Designing a minibinder against a Pisolithus BTB domain-containing protein

This site on a BTB domain-containing protein from Pisolithus mixes nonpolar side chains with acidic and basic ones, spread mostly over helices and loops. The chemical problem is to cover the greasy surface without stripping water from charged groups and leaving them unpaired.

The target sequence is: MSDSQDSPALASPPFDHVKADVILRSSDGVDFRVFRLFLSLASPFFETLFDLPQPPEETDTDTEIKDGLPAIPVSEDSKTLDSLLRFCYPCTLAEDPVLEDFREIIDVLDAAKKYSLDAIQQAVRKSLFIPKILETNSLRCFAIACRTRMQDECELAAKYTLREPLIPGWFEEIELITSAELLSLLTYH

The starting design, a helical minibinder of 65 residues, is: SSDDEDDDEEAAKILKKIEEAIESDSSDEDNEAKAARLLIKLIKRFGDNVDVIQEAFELLKKYKQ

The two are predicted to dock like this:
């Protein structure tokens, strides 16, 4: 008698659709059944990928076939991938994601940059780099902007650090900045 | 990690193979399929390296031009 299955997990709705035409497989082994159209419209990267011909079935590739669909592995975990896909889908089909902390924001920004999701990058930047958040999180915002190479946002966040003590306390995102970047900030003061 | 230089070298080899496939004189579907296969390999093996993935995308953008 068999007590278990080894199948990859299936994503939650709306990424479980039986008529999907591609599978994205997260780094933690969750299969997202999605529509190429929404990805292609949101991402020039995915548009380019999907415009290329698929290799023959007998080709030794890193692309698996599941239920007749190509399963493309991605480096994002299921939470990040879910958030990205919700941004790509019309809001009537997928509710906007709730990004609960700065780590989730960083993961989404990294992926959005990687896949050329410009509208997502802009939406996240606009919601993050606002005076309310900058006034109480200036160093964390500076670290995020450095990590994601957003120069204008680095300069903006640096201005807000002028209202803080010269020597910062510990914060999780300090690991994202180099010593040179920290020195540049201190010299700016 | 301890494998960073080997990973950089492997990623660079794959990027070069993508470039060679798209610079072929032919619009042969075999070369385009090879480029797609190599891009998926980069995504699978080096997807955490945003710069590598974006470099592959920039190469493919030149091909589409």
């Amino acid at each position: 008698m068999s007590d278990s299955q080894d199948s990859p997990a299936l994503a939650s709705p709306p990424f479980d659709h039986v008529k999907a035409d591609v599978i994205l497989r997260s780094s933690d082994g969750v299969d997202f059944r999605v529509f190429r159209l929404f990805l292609s419209l949101a991402s020039p990267f995915f548009e380019t990928l999907f415009d290329l011909p698929q290799p023959p079935e007998e080709t030794d590739t890193d692309t698996e076939i599941k239920d007749g669909l190509p399963a493309i592995p991605v480096s994002e975990d299921s939470k990040t991938l879910d958030s990205l896909l919700r941004f790509c889908y019309p809001c009537t089909l997928a509710e906007d994601p709730v990004l609960e902390d700065f780590r989730e924001i960083i993961d989404v920004l990294d992926a959005a940059k990687k896949y050329s999701l410009d509208a997502i990058q802009q939406a996240v930047r606009k919601s993050l780099f606002i005076p309310k958040i900058l006034e109480t999180n200036s160093l964390r915002c500076f670290a995020i902007a450095c990590r994601t190479r957003m120069q204008d946002e680095c300069e903006l966040a640096a201005k807000y650090t002028l209202r803080e003590p010269l020597i910062p306390g510990w914060f999780e995102e300090i690991e994202l900045i180099t010593s040179a970047e920290l020195l540049s900030l201190l010299t700016y003061h | 990690s301890s494998d960073d230089e080997d990973d950089d070298e492997e990623a660079a080899k794959i990027l070069k193979k993508i470039e060679e496939a798209i610079e072929s004189d032919s619009s042969d579907e075999d070369n385009e399929a090879k480029a797609a296969r190599l891009l998926i390999k980069l995504i699978k093996r080096f997807g955490d390296n945003v710069d590598v993935i974006q470099e592959a995308f920039e190469l493919l953008k030149k091909y589409k031009q």

All structures here are computed, as is every verdict on whether a change strengthens, weakens or maintains binding; nothing is measured.

In the starting model, the binder's second and third helices face the target. Binder L39, I43, I53 and F57 gather around target F45, the second helix runs past target L52, P53 and D62, and the third reaches target K113 and K114. Each mutant is made from and compared with the template, meaning the best design so far. Substitutions always refer to the binder.

The mutant E32Y/A35E/I40T is predicted to impair binding severely. Binder residue 32 moves from target P53 to P56, E35 presses a charged side chain against target L52, and T40 keeps target D62 but loses L49. A more polar covering for these leucines may be the cost, though no substitution is tested alone.

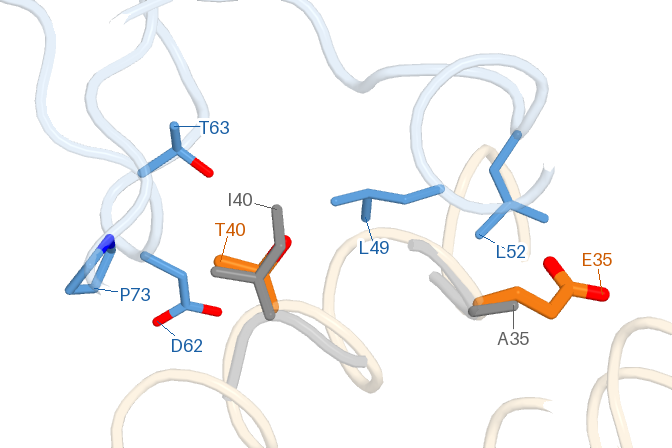
I40T and A35E near target L49, L52 and D62, with old side chains in gray, new ones in orange and target residues in blue. Each close-up shows one of several predicted models, with close polar atoms joined by dashes; only those that persist from model to model count as bonds in the text.

G47Y/V50Y/Q54W/L60M is strongly disfavored by the calculation, which finds no reliable placement for the binder. In the template, the backbone of binder G47 hydrogen bonds to target S75 and K114, while binder V50 and Q54 lie against target K113. Three aromatic side chains plausibly overcrowd this close approach.

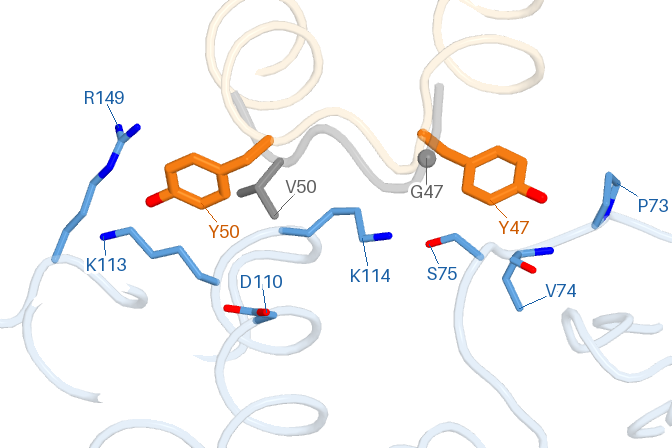
V50Y and G47Y beside target S75, D110, K113 and K114.

For E29K/A36M/I53G, the prediction is a large loss of binding, and the bound arrangement is uncertain. Glycine removes the side chain that binder I53 rests on target F45 and K114, and it can destabilize a helix. Methionine may also be too large where binder A36 meets target L52.

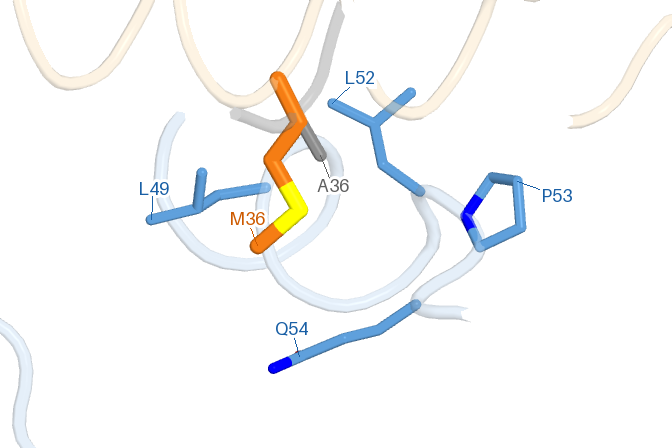
A36M with target L49, L52, P53 and Q54.

E29D/K41I/R45Y is predicted to leave binding about the same. Binder D29 still touches target P53. Binder residue 41 largely withdraws from target D62, while Y45 gains contact and a hydrogen bond there, so the changes may offset each other. The starting design remains the template.

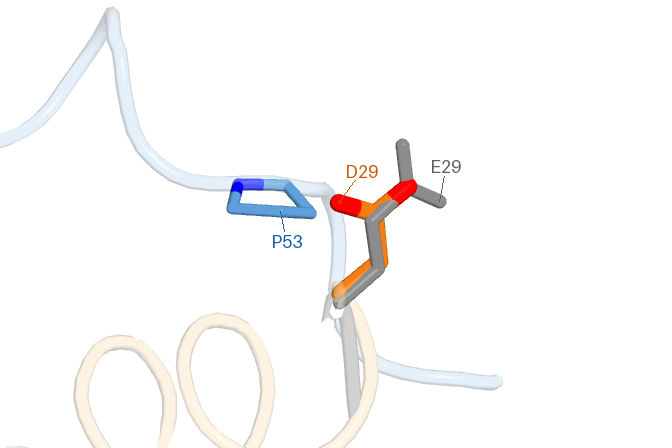
E29D next to target P53.

D3Y/A36G/V50I is predicted to improve binding. Binder I50 keeps target K114 and trades K113 for D110, perhaps because its extra carbon fills the space between these side chains better. Binder G36 only grazes target L52, and Y3 has no lasting target contact. The credit cannot be divided, and all three substitutions pass into the new template.

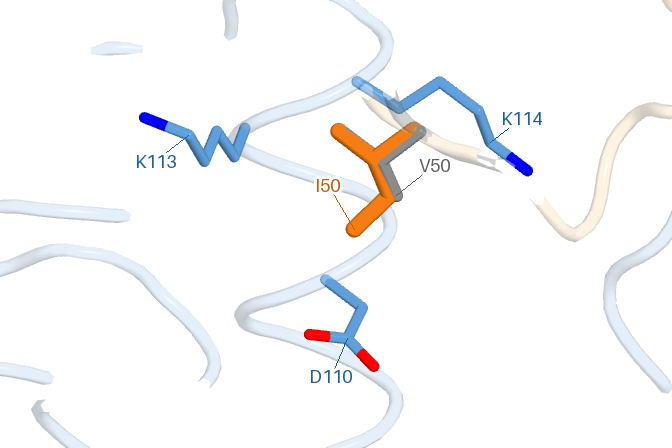
V50I among target D110, K113 and K114.

The calculation is indifferent to L39F/D51A/I53L/F57H, so the template stays. Binder F39 and L53 keep their predecessors' partners, including target F45, and residue 51 is out of steady contact before and after. Binder H57 adds hydrogen bonds to target T48 and the P44 backbone, which may merely repay the cost of burying a polar ring.

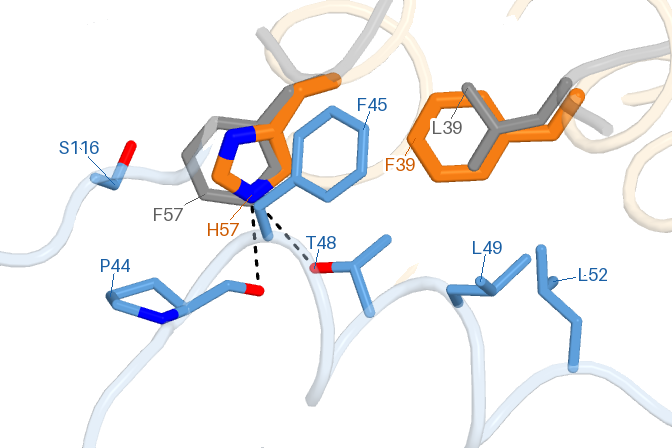
F57H and L39F around target P44, F45, T48 and L49.

D6A/E32R/F57L/L59I is favored by the calculation. Where binder E32 touches only target P53, R32 also lies along L52 and hydrogen bonds to the backbone of target D51. Arginine suits such a spot, having a long nonpolar stem and a tip that donates hydrogen bonds. Binder L57 retains target P44, F45 and T48, while A6 and I59 stay off the interface. R32 is the likeliest contributor, though it is not isolated, and all four substitutions join the template.

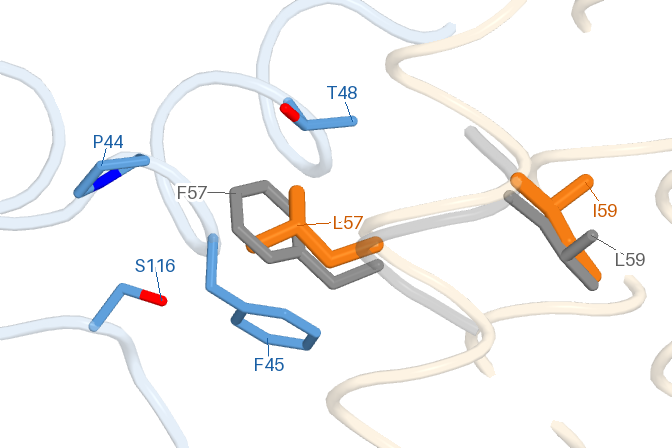
F57L and L59I, shown with target P44, F45, T48 and S116.

With K34E/F46Y/K61E, predicted binding is essentially unchanged and the template is kept. None of the original residues holds a steady contact with the target, and of the new ones only E61 brushes target P44 and T48.

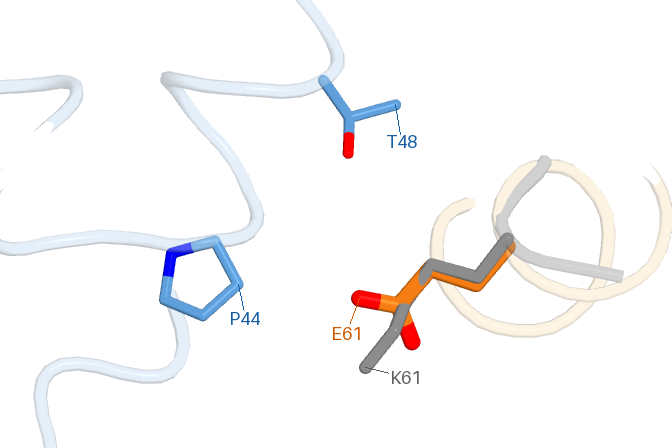
K61E near target P44 and T48.

I40Q/G47D/I50Q/K64M is predicted to impair binding greatly and gives no dependable complex. Polar glutamines replace the isoleucines that meet target D62 and the D110, K113 and K114 cluster. The glycine beside target S75 gains a charged side chain, and methionine cannot form binder K64's salt bridge to target D51. Any of these could contribute.

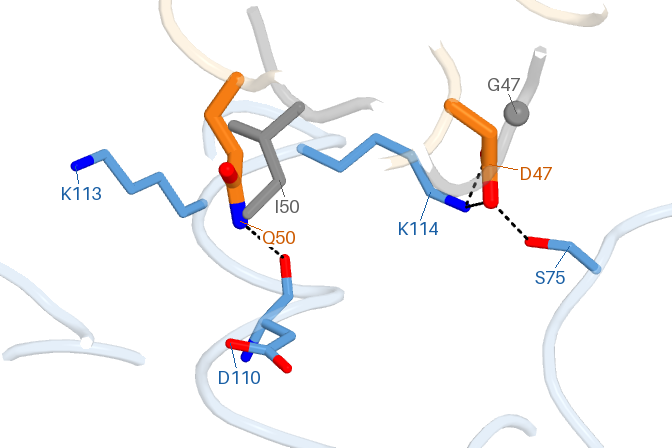
I50Q and G47D with target S75, D110, K113 and K114.

The calculation disfavors R32A/D51V/Q54E/K64R. Binder A32 keeps target P53 but loses L52 and the hydrogen bond to the target D51 backbone. Binder E54 swaps a hydrogen bond to the target K113 backbone for a salt bridge with that lysine, and R64 keeps its salt bridge while adding a hydrogen bond to target T48. The new polar contacts apparently do not make up for those lost.

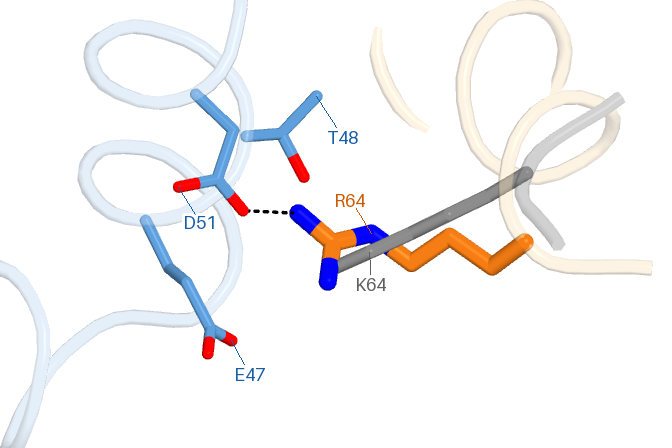
K64R beside target E47, T48 and D51.

K44Y/G47E/L60F/K61R is heavily disfavored, and the model cannot position the binder with confidence. Tyrosine cannot reproduce the salt bridge from binder K44 to target D62. Glutamate at binder position 47 again puts a side chain where the backbone approaches target S75 and K114, which may distort the loop.

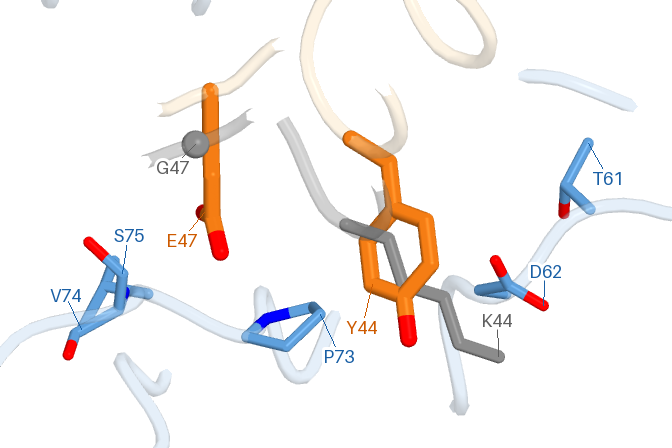
K44Y and G47E near target D62, P73, V74 and S75.

D4E/E9A/D30A is predicted to preserve binding and is not carried forward. None of these positions engages the target before or after, and removing two negative charges here has no evident effect.

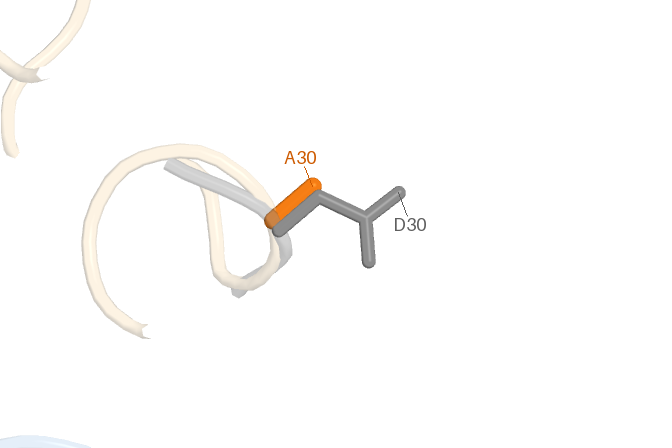
D30A, with no target residue near enough to draw.

R32E/A33E/I50V/Q54E is predicted to impair binding. Binder E32 gives up target L52 and the D51 backbone, E33 only skims the loop around target P53, and V50 retains K114 alone of its target partners. Binder E54 again trades its backbone hydrogen bond for a salt bridge to target K113. The result fits a role for binder R32 and I50, without separating them from the other changes.

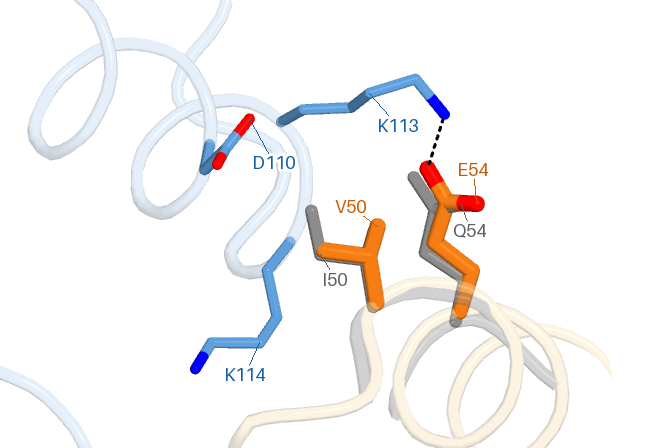
I50V and Q54E beside target D110, K113 and K114.

S2G/E9A/D30A makes no real difference to the calculation, and the template stands. All three positions lie off the interface. The salt bridge from binder K44 to target D62 disappears in this model, hinting that this charge pair is dispensable.

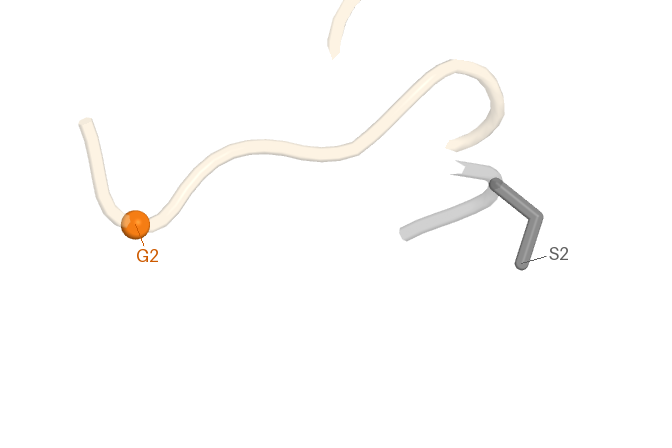
S2G, with the old binder laid onto the new pose and no target residue close enough to draw.

R32Y/R37H/Q54K/K61L is disfavored by the calculation. Binder Y32 touches only target P53, and K54 loses the hydrogen bond to the target K113 backbone. Binder H37 keeps target P55 while shifting from D60 to D62, and L61 scarcely reaches target T48. The lost hydrogen bonds to the target backbone are again a plausible cause.

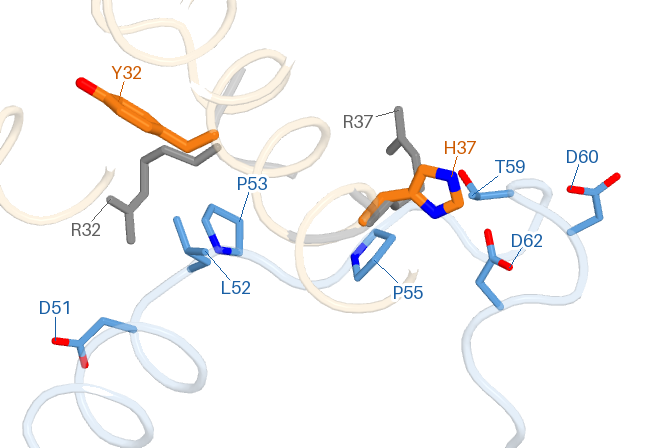
R37H and R32Y along target D51, L52, P53, P55, D60 and D62.

E29D/R37T/L39Y is predicted to impair binding sharply. Binder T37 loses target D60 and most of its contact with P55. Binder Y39 still sits on target F45 and L49, but brings a hydroxyl to that nonpolar surface. Since D29 and F39 each appear in a neutral mutant, suspicion falls on the hydroxyl, the missing arginine, or both.

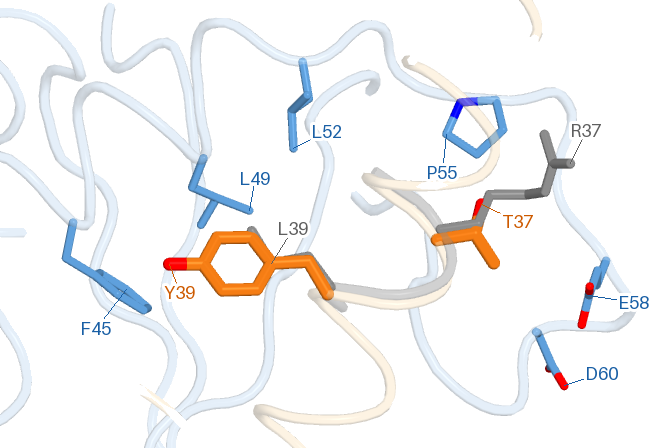
L39Y and R37T with target F45, L49, P55 and D60.

The calculation strongly disfavors G36F/G47M/L57V and settles on no trustworthy complex. Bulky side chains replace the glycines next to target L52 and S75, and probably hold the binder away. Valine may also be too short to cover target P44, F45 and T48 as binder L57 does.

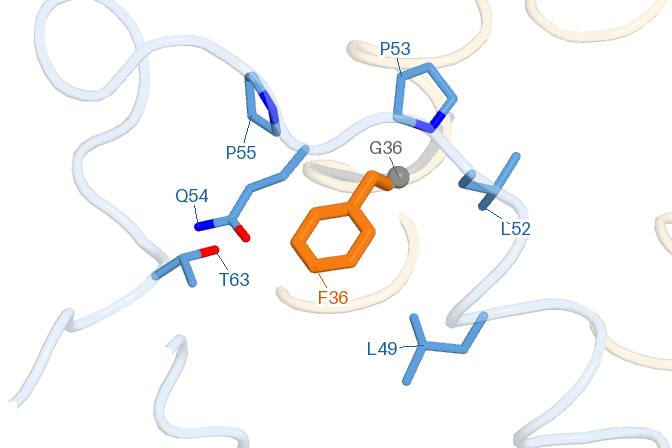
G36F near target L49, L52, P53 and T63.

A33G/A35Y/I53V/K64H is predicted to impair binding greatly, leaving its contacts uncertain. Judging from the template, it trims the side chains that meet target P53 and F45, adds bulk beside target L52, and probably forfeits the salt bridge to target D51. Glycine and valine are also poor helix formers.

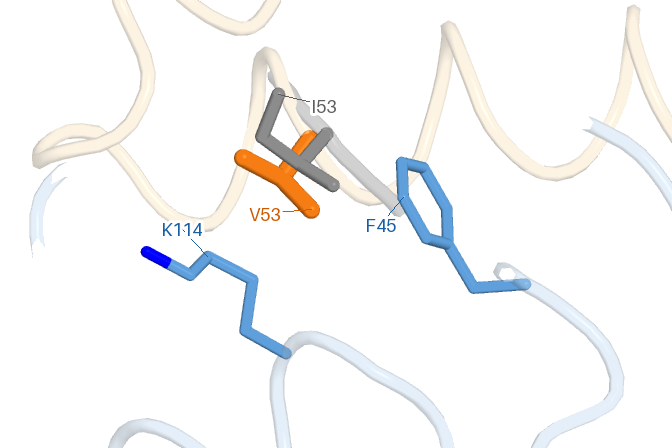
I53V near target F45 and K114, with the mutant laid onto the template's pose.

The best design overall carries D3Y/A36G/V50I and D6A/E32R/F57L/L59I. It is predicted to bind better than the starting design, and its interface is modelled with confidence.

Its sequence is: SSYDEADDEEAAKILKKIEEAIESDSSDEDNRAKAGRLLIKLIKRFGDNIDVIQEALEILKKYKQ

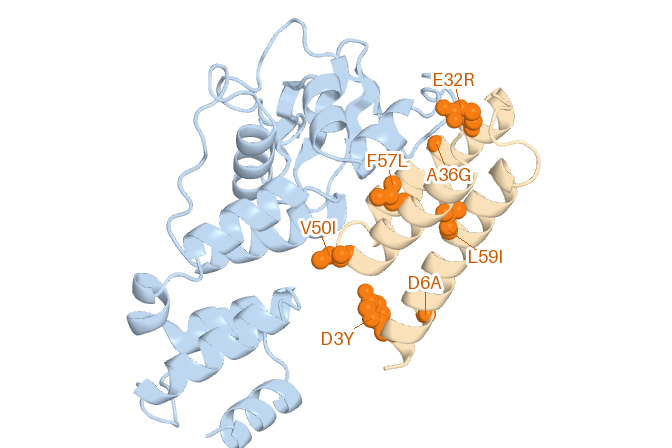
The final complex, with the target in pale blue, the binder in pale orange and side chains that differ from the start as orange spheres.

The predictions favor a nonpolar center, with binder L39, I43, I53, L57 and L60 covering target P44, F45, T48 and L49. Phenylalanine at binder position 39, leucine at 53 and histidine at 57 are tolerated together. Tyrosine at 39, and side chains smaller than leucine at 53 or 57, occur only in strongly disfavored mutants. Isoleucine is preferred at binder positions 40 and 50, even though their target neighbors are charged.

Where the chains come close, the calculation favors small residues: glycine at binder position 47, whose backbone bonds to target S75 and K114, glycine or alanine at 36, and alanine at 33 and 35. Every mutant that replaces G47 or puts a bulky residue at 36 fares far worse.

Around the edge, the favored pattern has binder R32 and Q54 hydrogen bonding to the target backbone at D51 and K113, binder R37 lying against target P55 and D60, and binder K64 pairing with target D51. Because every mutant carries several substitutions, these preferences remain inferences. On that basis, the predictions argue against crowding the glycine positions, thinning the nonpolar center, and trading hydrogen bonds to the target backbone for new salt bridges.